# Reading side-chain changes in a minibinder for a gluconate 2-dehydrogenase subunit 3 family protein

The target is a bacterial protein of the gluconate 2-dehydrogenase subunit 3 family. Its site is mostly helical, with neighbouring loops, and mixes hydrophobic, polar and charged side chains.

Target sequence: MADIERRALMKGAALGALAFTVSGTTVMLTASQARARNVPYRMLKEHEAETLAALGETLVPGARDAGMAHFIDQQISVPPEEALLQARILNVRPPFANLYRAAIGVVDRASDKIHGKRFAGLSADTQREFVNLMRQNKLEGWQGGPPGAFVYTVLRSDAVDVVYSTMDGYEMLGVPYMPHVAPDRRW

Starting 66-residue minibinder: SFEDTLMDFAMRLFKRVAGSEEGREEKKKKMKEYFEAKKNGASDDEKHSIIYEMIDFFIDVIIENH

Computed backbone of the complex, before any changes:
């Protein structure tokens, strides 16, 4: 395999295709493909995944079908130093599962207090109103989790990555990656 | 610091929208607000809010232009 093609394949795996376990075998899939194949979650419970999928879709249209829940589940299951999660970019203390599950929990507790049901059970209009208040730290019943503005920013950023990184990763596979070390030296 | 981390992330997003007039104008506006707040001794929450708003706007532009 040409060095350029190998580097492009490695980059695509980092940007789009992720390692999932399917029937005991490691398979490289995008989050969208994992969703389409209904790959079992490693760490998230079904209701947590439903809330994440609904949150992602509300924050960035297309995130549900792009595999928001499968992306987060897979990414909280890898070594922290390998994670592509916004939590890592924002220097959250690992394990990252603690942040994402806490975020899901506080969203659903606030949703239940305000509307009597979990976030995923709300109408699309009510979901949009909810996340708009969340980004402003204005939701009543928000207790015991990360601040709403932080949760909003983290999840919206991950949702953008899920929707657009799959497309970017596919484009990277079609164009040779020429890694010049960027002059990004942090002395 | 967490504030520096947020700003670094905002600037990475800006690179993706710098070709957009909307992106450039928002960056100018929010950076002016940020440095004014910093000069005036604003709280961490106030400064973070400015950066969060900038991040959110850049994400809007990314979505709109895709």
């Amino acid at each position: 395999m040409a060095d350029i093609e190998r580097r492009a394949l490695m980059k695509g795996a980092a940007l789009g295709a992720l390692a999932f376990t399917v029937s005991g075998t490691t398979v490289m899939l995008t989050a969208s493909q994992a969703r389409a194949r209904n790959v079992p979650y490693r760490m998230l419970k079904e209701h947590e995944a439903e809330t994440l999928a609904a949150l992602g879709e509300t924050l960035v249209p297309g995130a549900r079908d792009a595999g928001m829940a499968h992306f987060i589940d897979q990414q909280i299951s890898v070594p922290p130093e390998e994670a592509l999660l916004q939590a890592r970019i924002l220097n959250v203390r690992p394990p990252f599962a603690n942040l994402y599950r806490a975020a899901i929990g506080v969203v659903d507790r606030a949703s239940d207090k305000i509307h009597g049901k979990r976030f995923a059970g709300l109408s699309a209009d009510t979901q949009r109103e909810f996340v708009n208040l969340m980004r402003q730290n204005k939701l009543e019943g928000w207790q015991g989790g990360p601040p709403g503005a932080f949760v909003y920013t983290v999840l919206r950023s991950d949702a953008v990555d899920v929707v657009y990184s799959t497309m970017d990763g596919y484009e990277m596979l079609g164009v040779p990656y020429m890694p010049h070390v960027a002059p990004d030296r942090r002395w | 610091s967490f504030e520096d981390t947020l700003m670094d992330f905002a600037m990475r997003l800006f690179k993706r929208v710098a070709g957009s007039e909307e992106g450039r104008e928002e960056k100018k506006k929010k950076m002016k607000e940020y440095f004014e707040a910093k000069k005036n001794g604003a709280s961490d929450d106030e400064k973070h809010s400015i950066i969060y708003e900038m991040i959110d706007f850049f994400i809007d532009v990314i979505i709109e232009n895709h």

Helix 1 of the binder begins against target Gln86, Leu90, Asn91, Phe150 and Ser157. Helix 3 runs along the target from Ala149 to Val160 and reaches Val60. All structures and outcomes here are computed, and none is measured. Each variant is made from the current lead, initially the starting design.

## 1. p.Ile63Val

Does p.Ile63Val outperform the current lead at binding?

Prediction: No, it is expected to underperform badly. Binder Ile63, late in helix 3, rests against target Val60. With valine, the binder cannot be placed reliably. Valine is only one carbon smaller, which suggests that hydrophobic reach matters here. The starting design stays.

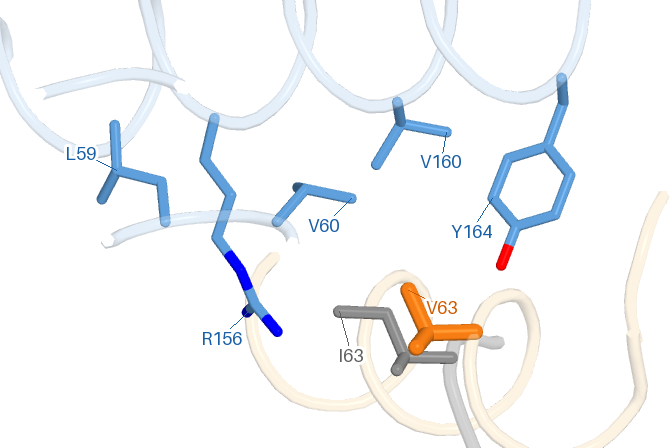
The p.Ile63Val change, with the old side chain gray, the new one orange, and target residues including Val60, Val160 and Tyr164 blue. These views use one predicted model apiece and draw its polar contacts as dashes; the description keeps to bonds found in a majority of the models.

## 2. p.Thr5Phe + p.Asp56Leu

After p.Thr5Phe + p.Asp56Leu, how well does this binder bind?

Prediction: Probably far less well than before. In helix 1, binder Thr5 touches target Leu90 and hydrogen-bonds to Asn91. In helix 3, binder Asp56 hydrogen-bonds to target Tyr152 and forms a salt bridge with Arg156. Neither new side chain can supply those polar interactions, and no dependable complex emerges. Either change could be responsible, and both are dropped.

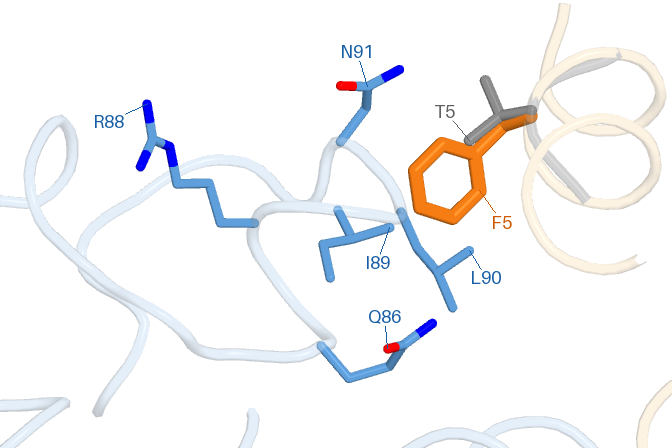
The p.Thr5Phe change laid onto the earlier pose, near target Ile89, Leu90 and Asn91.

## 3. p.Asp8Asn + p.Arg12Tyr

Can I order p.Asp8Asn + p.Arg12Tyr without worrying about losing binding?

Prediction: Yes, modelled binding improves greatly. Both positions lie in binder helix 1. Arg12 only grazes target Ile89, whereas tyrosine packs against it and hydrogen-bonds to target Gln86. Position 8 has no lasting contact before or after.

Binder Leu6 also gains target Phe150, and binder Phe9 gains target Leu90 and Thr153, while binder Tyr52 and Ile63 leave target Thr153 and Val60, respectively. The new ring may seat helix 1 better, but its contribution cannot be separated from that of Asn8. Both changes enter the current lead.

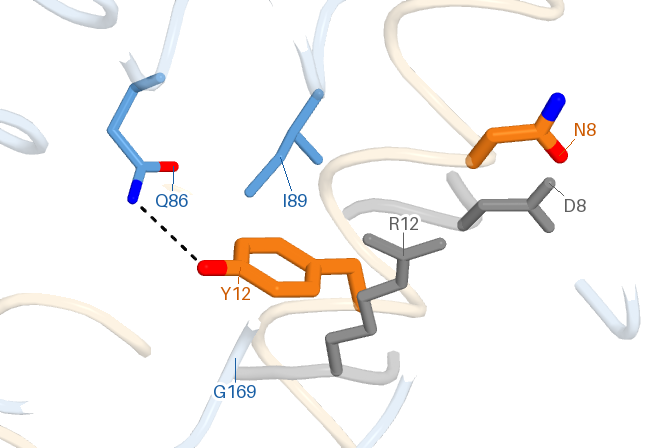
The p.Asp8Asn + p.Arg12Tyr changes, with target Gln86, Ile89 and Gly169.

## 4. p.Asp56Gln

Does p.Asp56Gln outperform the current lead at binding?

Prediction: No, it is predicted to fall far short. In the current lead, binder Asp56 lies against target Tyr152 and forms salt bridges with Arg135 and Arg156. Glutamine leaves the binder without a trustworthy placement. It is polar but longer and neutral, so the position probably needs negative charge, compact size or both. Asp56 stays.

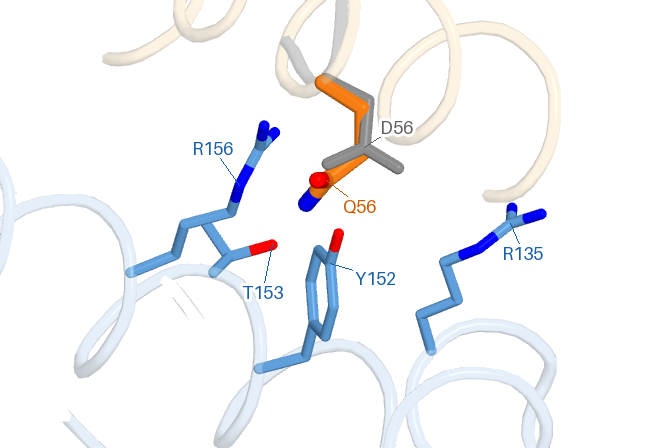
The p.Asp56Gln variant laid onto the earlier pose, with target Arg135, Tyr152 and Arg156.

## 5. p.Arg16Lys

After p.Arg16Lys, how well does this binder bind?

Prediction: Probably better than before. Binder Arg16, in helix 1, forms a salt bridge with target Asp161 and a hydrogen bond to Thr166. Lysine merely brushes target Thr166, Asp168 and Glu171. The binder shifts, its Tyr12 losing the hydrogen bond to target Gln86 and its Asp56 the salt bridge to target Arg135. These losses do not explain the improvement. Lys16 is carried forward.

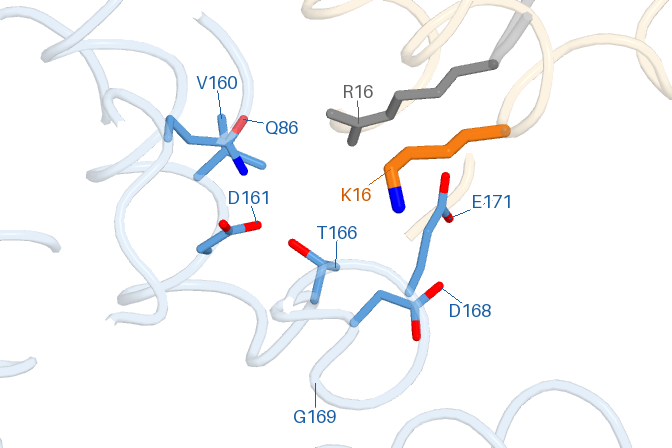
The p.Arg16Lys change, with target Asp161, Thr166, Asp168 and Glu171.

## 6. p.Phe9Tyr

Can I order p.Phe9Tyr without worrying about losing binding?

Prediction: Yes, binding is expected to improve. Binder Phe9, in helix 1, contacts target Gln86, Ile89, Leu90 and Thr153. Tyrosine keeps Gln86 and Ile89 and trades the others for packing and a hydrogen bond with target Ser157. Its hydroxyl plausibly suits this partly polar patch.

The binder moves again, bringing its Leu6 onto target Leu90. Binder Tyr12 leaves target Ile89 for Met167 and a hydrogen bond to the Thr166 backbone, while binder Ile63 loses target Val160 and Tyr164. Tyr9 joins the current lead.

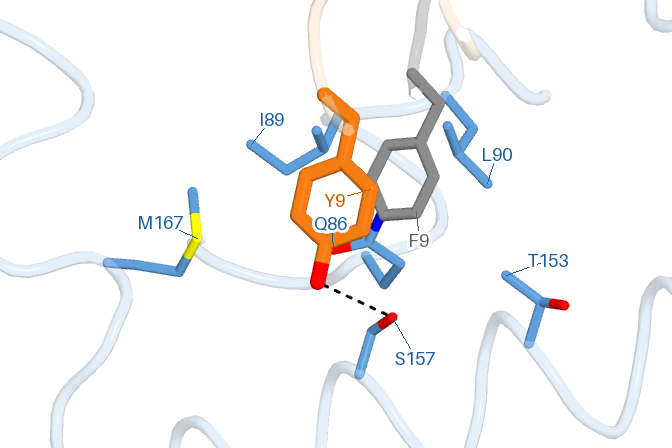
The p.Phe9Tyr change, with target Gln86, Ile89, Leu90 and Ser157.

## 7. p.Leu6Val

Does p.Leu6Val outperform the current lead at binding?

Prediction: No, they are predicted to perform alike. Binder Leu6, in helix 1, leans on target Leu90, which the shorter valine hardly reaches. Binder Tyr9 picks up Leu90, perhaps compensating, while binder Tyr12 loses its hydrogen bond to the target Tyr170 backbone. Leu6 is retained.

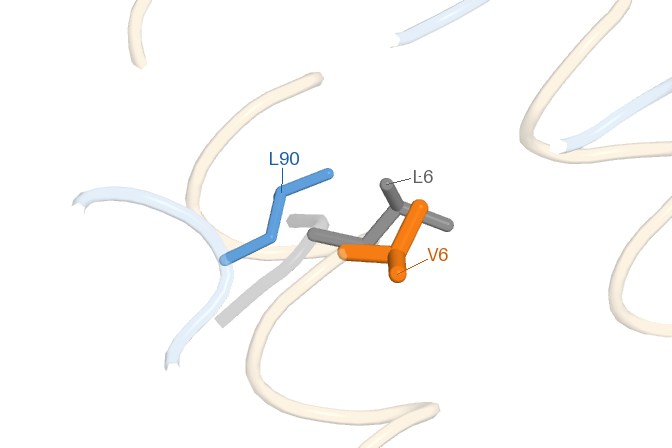
The p.Leu6Val change beside target Leu90.

## 8. p.Tyr52His

After p.Tyr52His, how well does this binder bind?

Prediction: Probably much less well than before. Binder Tyr52, in helix 3, covers target Ala149 and Thr153. Histidine keeps both, adds target Phe150 and hydrogen-bonds to Thr153, although binder Tyr12 loses target Met167 and Tyr170. The local contacts do not explain the drop, but a smaller, more polar ring may suit this largely nonpolar surface poorly. Tyr52 stays.

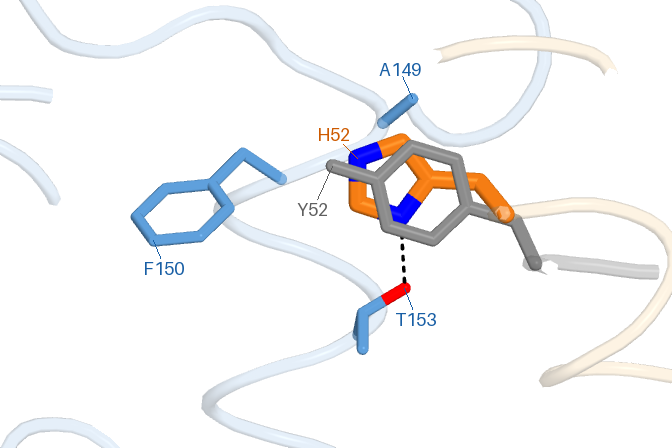
The p.Tyr52His change, with target Ala149, Phe150 and Thr153.

## 9. p.Asp56Trp

Can I order p.Asp56Trp without worrying about losing binding?

Prediction: No, computed binding drops sharply. Binder Asp56 hydrogen-bonds to target Tyr152 and holds Arg156 through a salt bridge and a backbone hydrogen bond. Bulky, uncharged tryptophan yields no convincing bound arrangement. As with glutamine, the likely lesson is that a small acid fits here. Asp56 is kept.

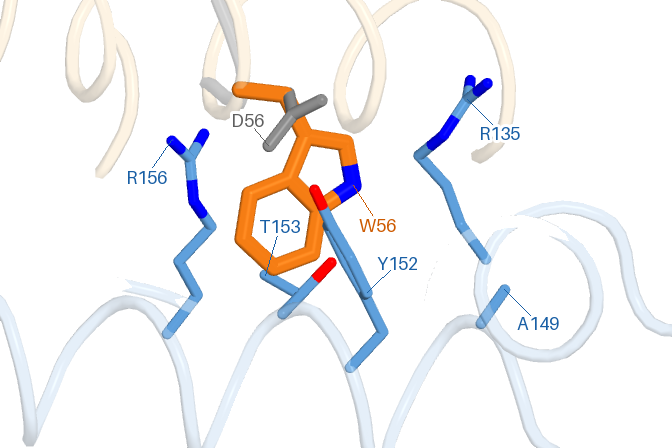
The p.Asp56Trp variant laid onto the earlier pose, with target Tyr152, Thr153 and Arg156.

## 10. p.Asp60Trp

Does p.Asp60Trp outperform the current lead at binding?

Prediction: No, it is expected to underperform by a wide margin. Binder Asp60, a helical turn beyond Asp56, also pairs with target Arg156. Tryptophan cannot make that salt bridge and finds no stable partner. The binder shifts, losing its Leu6 contact with target Leu90 and its Tyr12 interactions with target Met167 and the Thr166 backbone. The charge pair may help position the whole binder. Asp60 stays.

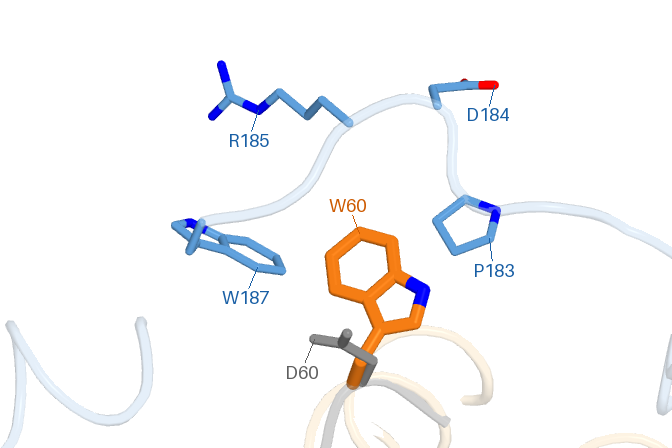
The p.Asp60Trp change, with the old binder laid onto the new pose, near target Pro183, Asp184, Arg185 and Trp187.

## 11. p.Asp45Phe

After p.Asp45Phe, how well does this binder bind?

Prediction: Probably less well than before. Binder Asp45, in helix 3, has no persistent target contact, and phenylalanine only skims target Asn137. Contacts elsewhere rearrange: binder Tyr9 replaces Leu6 on target Leu90, and binder Tyr12 trades target Met167 for Met172 and loses its Thr166 hydrogen bond. A hydrophobic ring with little to bury against may be a poor replacement for a charged side chain. The change is dropped.

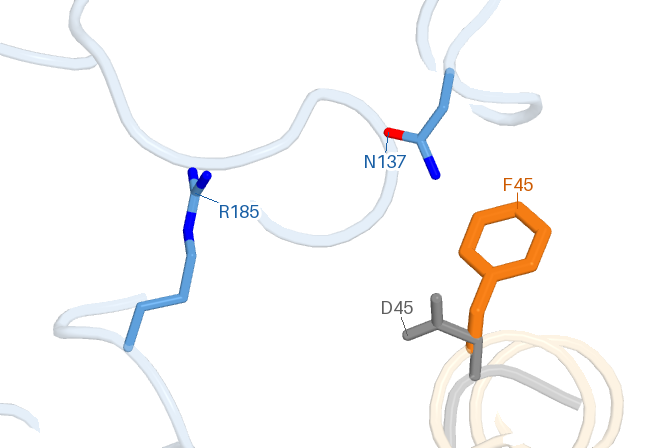
The p.Asp45Phe change, with target Asn137 and Arg185.

## 12. p.Tyr12Phe

Can I order p.Tyr12Phe without worrying about losing binding?

Prediction: Yes, modelled binding should hold steady. Binder Tyr12 hydrogen-bonds to the backbone of target Thr166, Gly169 and Tyr170, and also packs against Met167 and Leu173. Without the hydroxyl, the pose adjusts and the ring settles on target Asp168, Glu171 and Met172. Binder Lys16 leaves target Thr166 for a salt bridge with Asp168. The new contacts apparently offset the lost hydrogen bonds. The current lead keeps Tyr12.

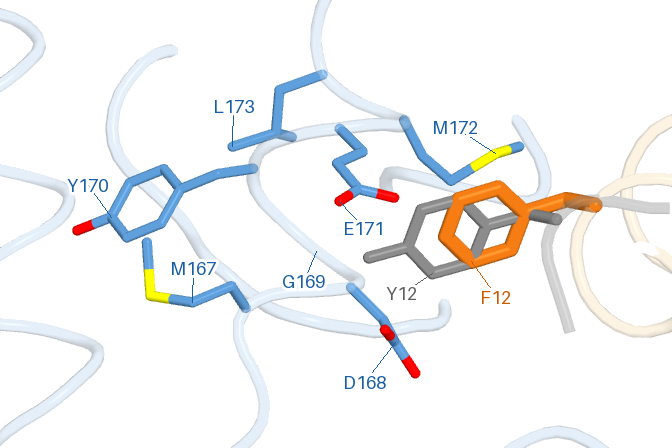
The p.Tyr12Phe change, with target residues Met167 through Leu173.

## 13. p.Ile63Lys

Does p.Ile63Lys outperform the current lead at binding?

Prediction: No, its predicted binding is far poorer. Binder Ile63 sits against target Val60, and with lysine the complex becomes too uncertain to describe. Lysine has ample length but would bring a charge to a hydrophobic contact. Together with valine, it suggests that both size and nonpolar character matter. Ile63 stays.

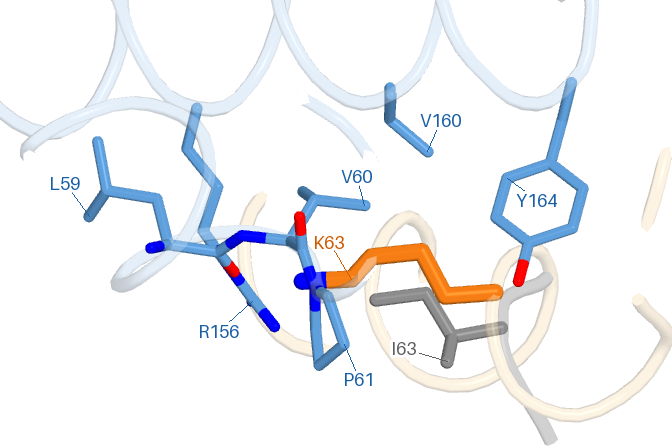
The p.Ile63Lys variant laid onto the earlier pose, with target Val60, Val160 and Tyr164.

## 14. p.Asp60Gln

After p.Asp60Gln, how well does this binder bind?

Prediction: Probably far less well than before. Binder Gln60 still reaches target Arg156, but a hydrogen bond replaces the salt bridge. Among other adjustments, binder Leu6 and Tyr9 lose target Leu90 and Ile89, respectively. Glutamine and tryptophan both remove the negative charge, making that the likeliest shared cause. Asp60 is retained.

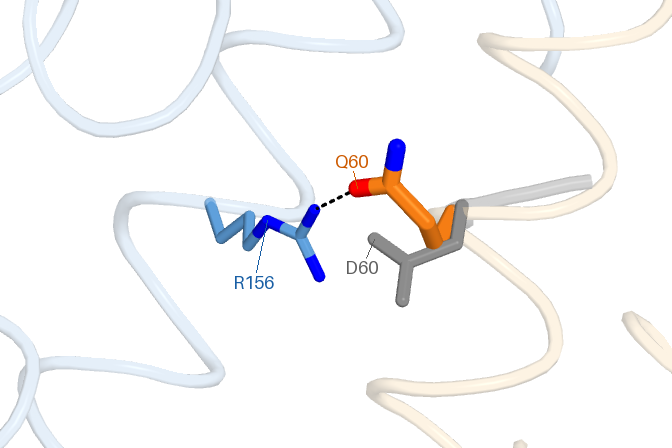
The p.Asp60Gln change beside target Arg156.

## 15. p.Asp45Tyr

Can I order p.Asp45Tyr without worrying about losing binding?

Prediction: No, binding is expected to drop steeply. Unlike binder Asp45, tyrosine packs against target Asn137. Binder Phe2, Tyr9 and Ile63 also gain contacts, but binder Leu6 loses target Leu90, and binder Tyr12 loses its packing against target Gly169 and its hydrogen bond to Thr166. These exchanges do not explain the size of the drop. As with phenylalanine, either the added ring or the missing charge may be responsible. Asp45 stays.

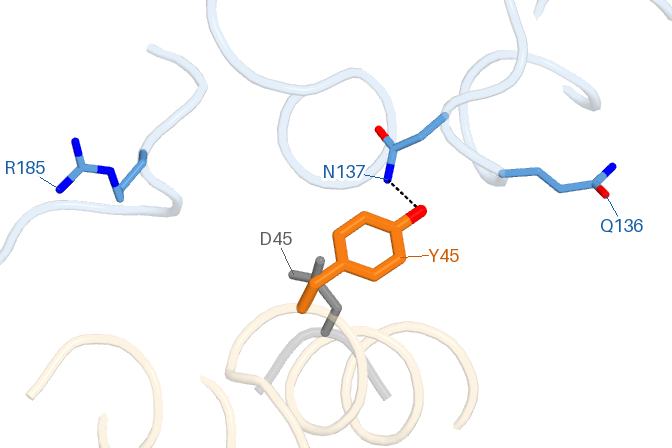
The p.Asp45Tyr change, with target Gln136, Asn137 and Arg185.

## The resulting design

The best design overall carries p.Asp8Asn + p.Phe9Tyr + p.Arg12Tyr + p.Arg16Lys. Its interface is confidently modelled, and it is predicted to bind far better than the start.

Final sequence: SFEDTLMNYAMYLFKKVAGSEEGREEKKKKMKEYFEAKKNGASDDEKHSIIYEMIDFFIDVIIENH

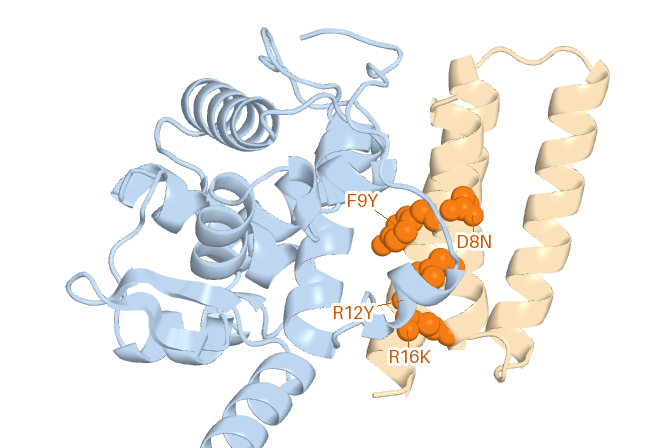
The whole final complex, with the target pale blue, the binder pale orange and side chains that differ from the start as orange spheres.

## What this target wants from a binder

On binder helix 3, the predictions favor aspartates at 56 and 60 to meet target Arg156, tyrosine at 52 over target Ala149 and Thr153, and isoleucine at 63 near target Val60. Binder Phe2, Thr5, Ile55, Ile59, Ile62 and His66 supply further packing across the interface, though none is tested alone.

On binder helix 1, they favor tyrosine at 9, within hydrogen-bonding reach of target Ser157, and lysine over arginine at 16. Tyrosine and phenylalanine serve about equally at 12, though the gain over arginine is seen only alongside Asn8. Position 6 accepts leucine or valine.

The predictions argue against neutral replacements at binder positions 56 and 60, a shorter or charged side chain at 63, histidine at 52, and aromatic rings at 45, even where these add contacts.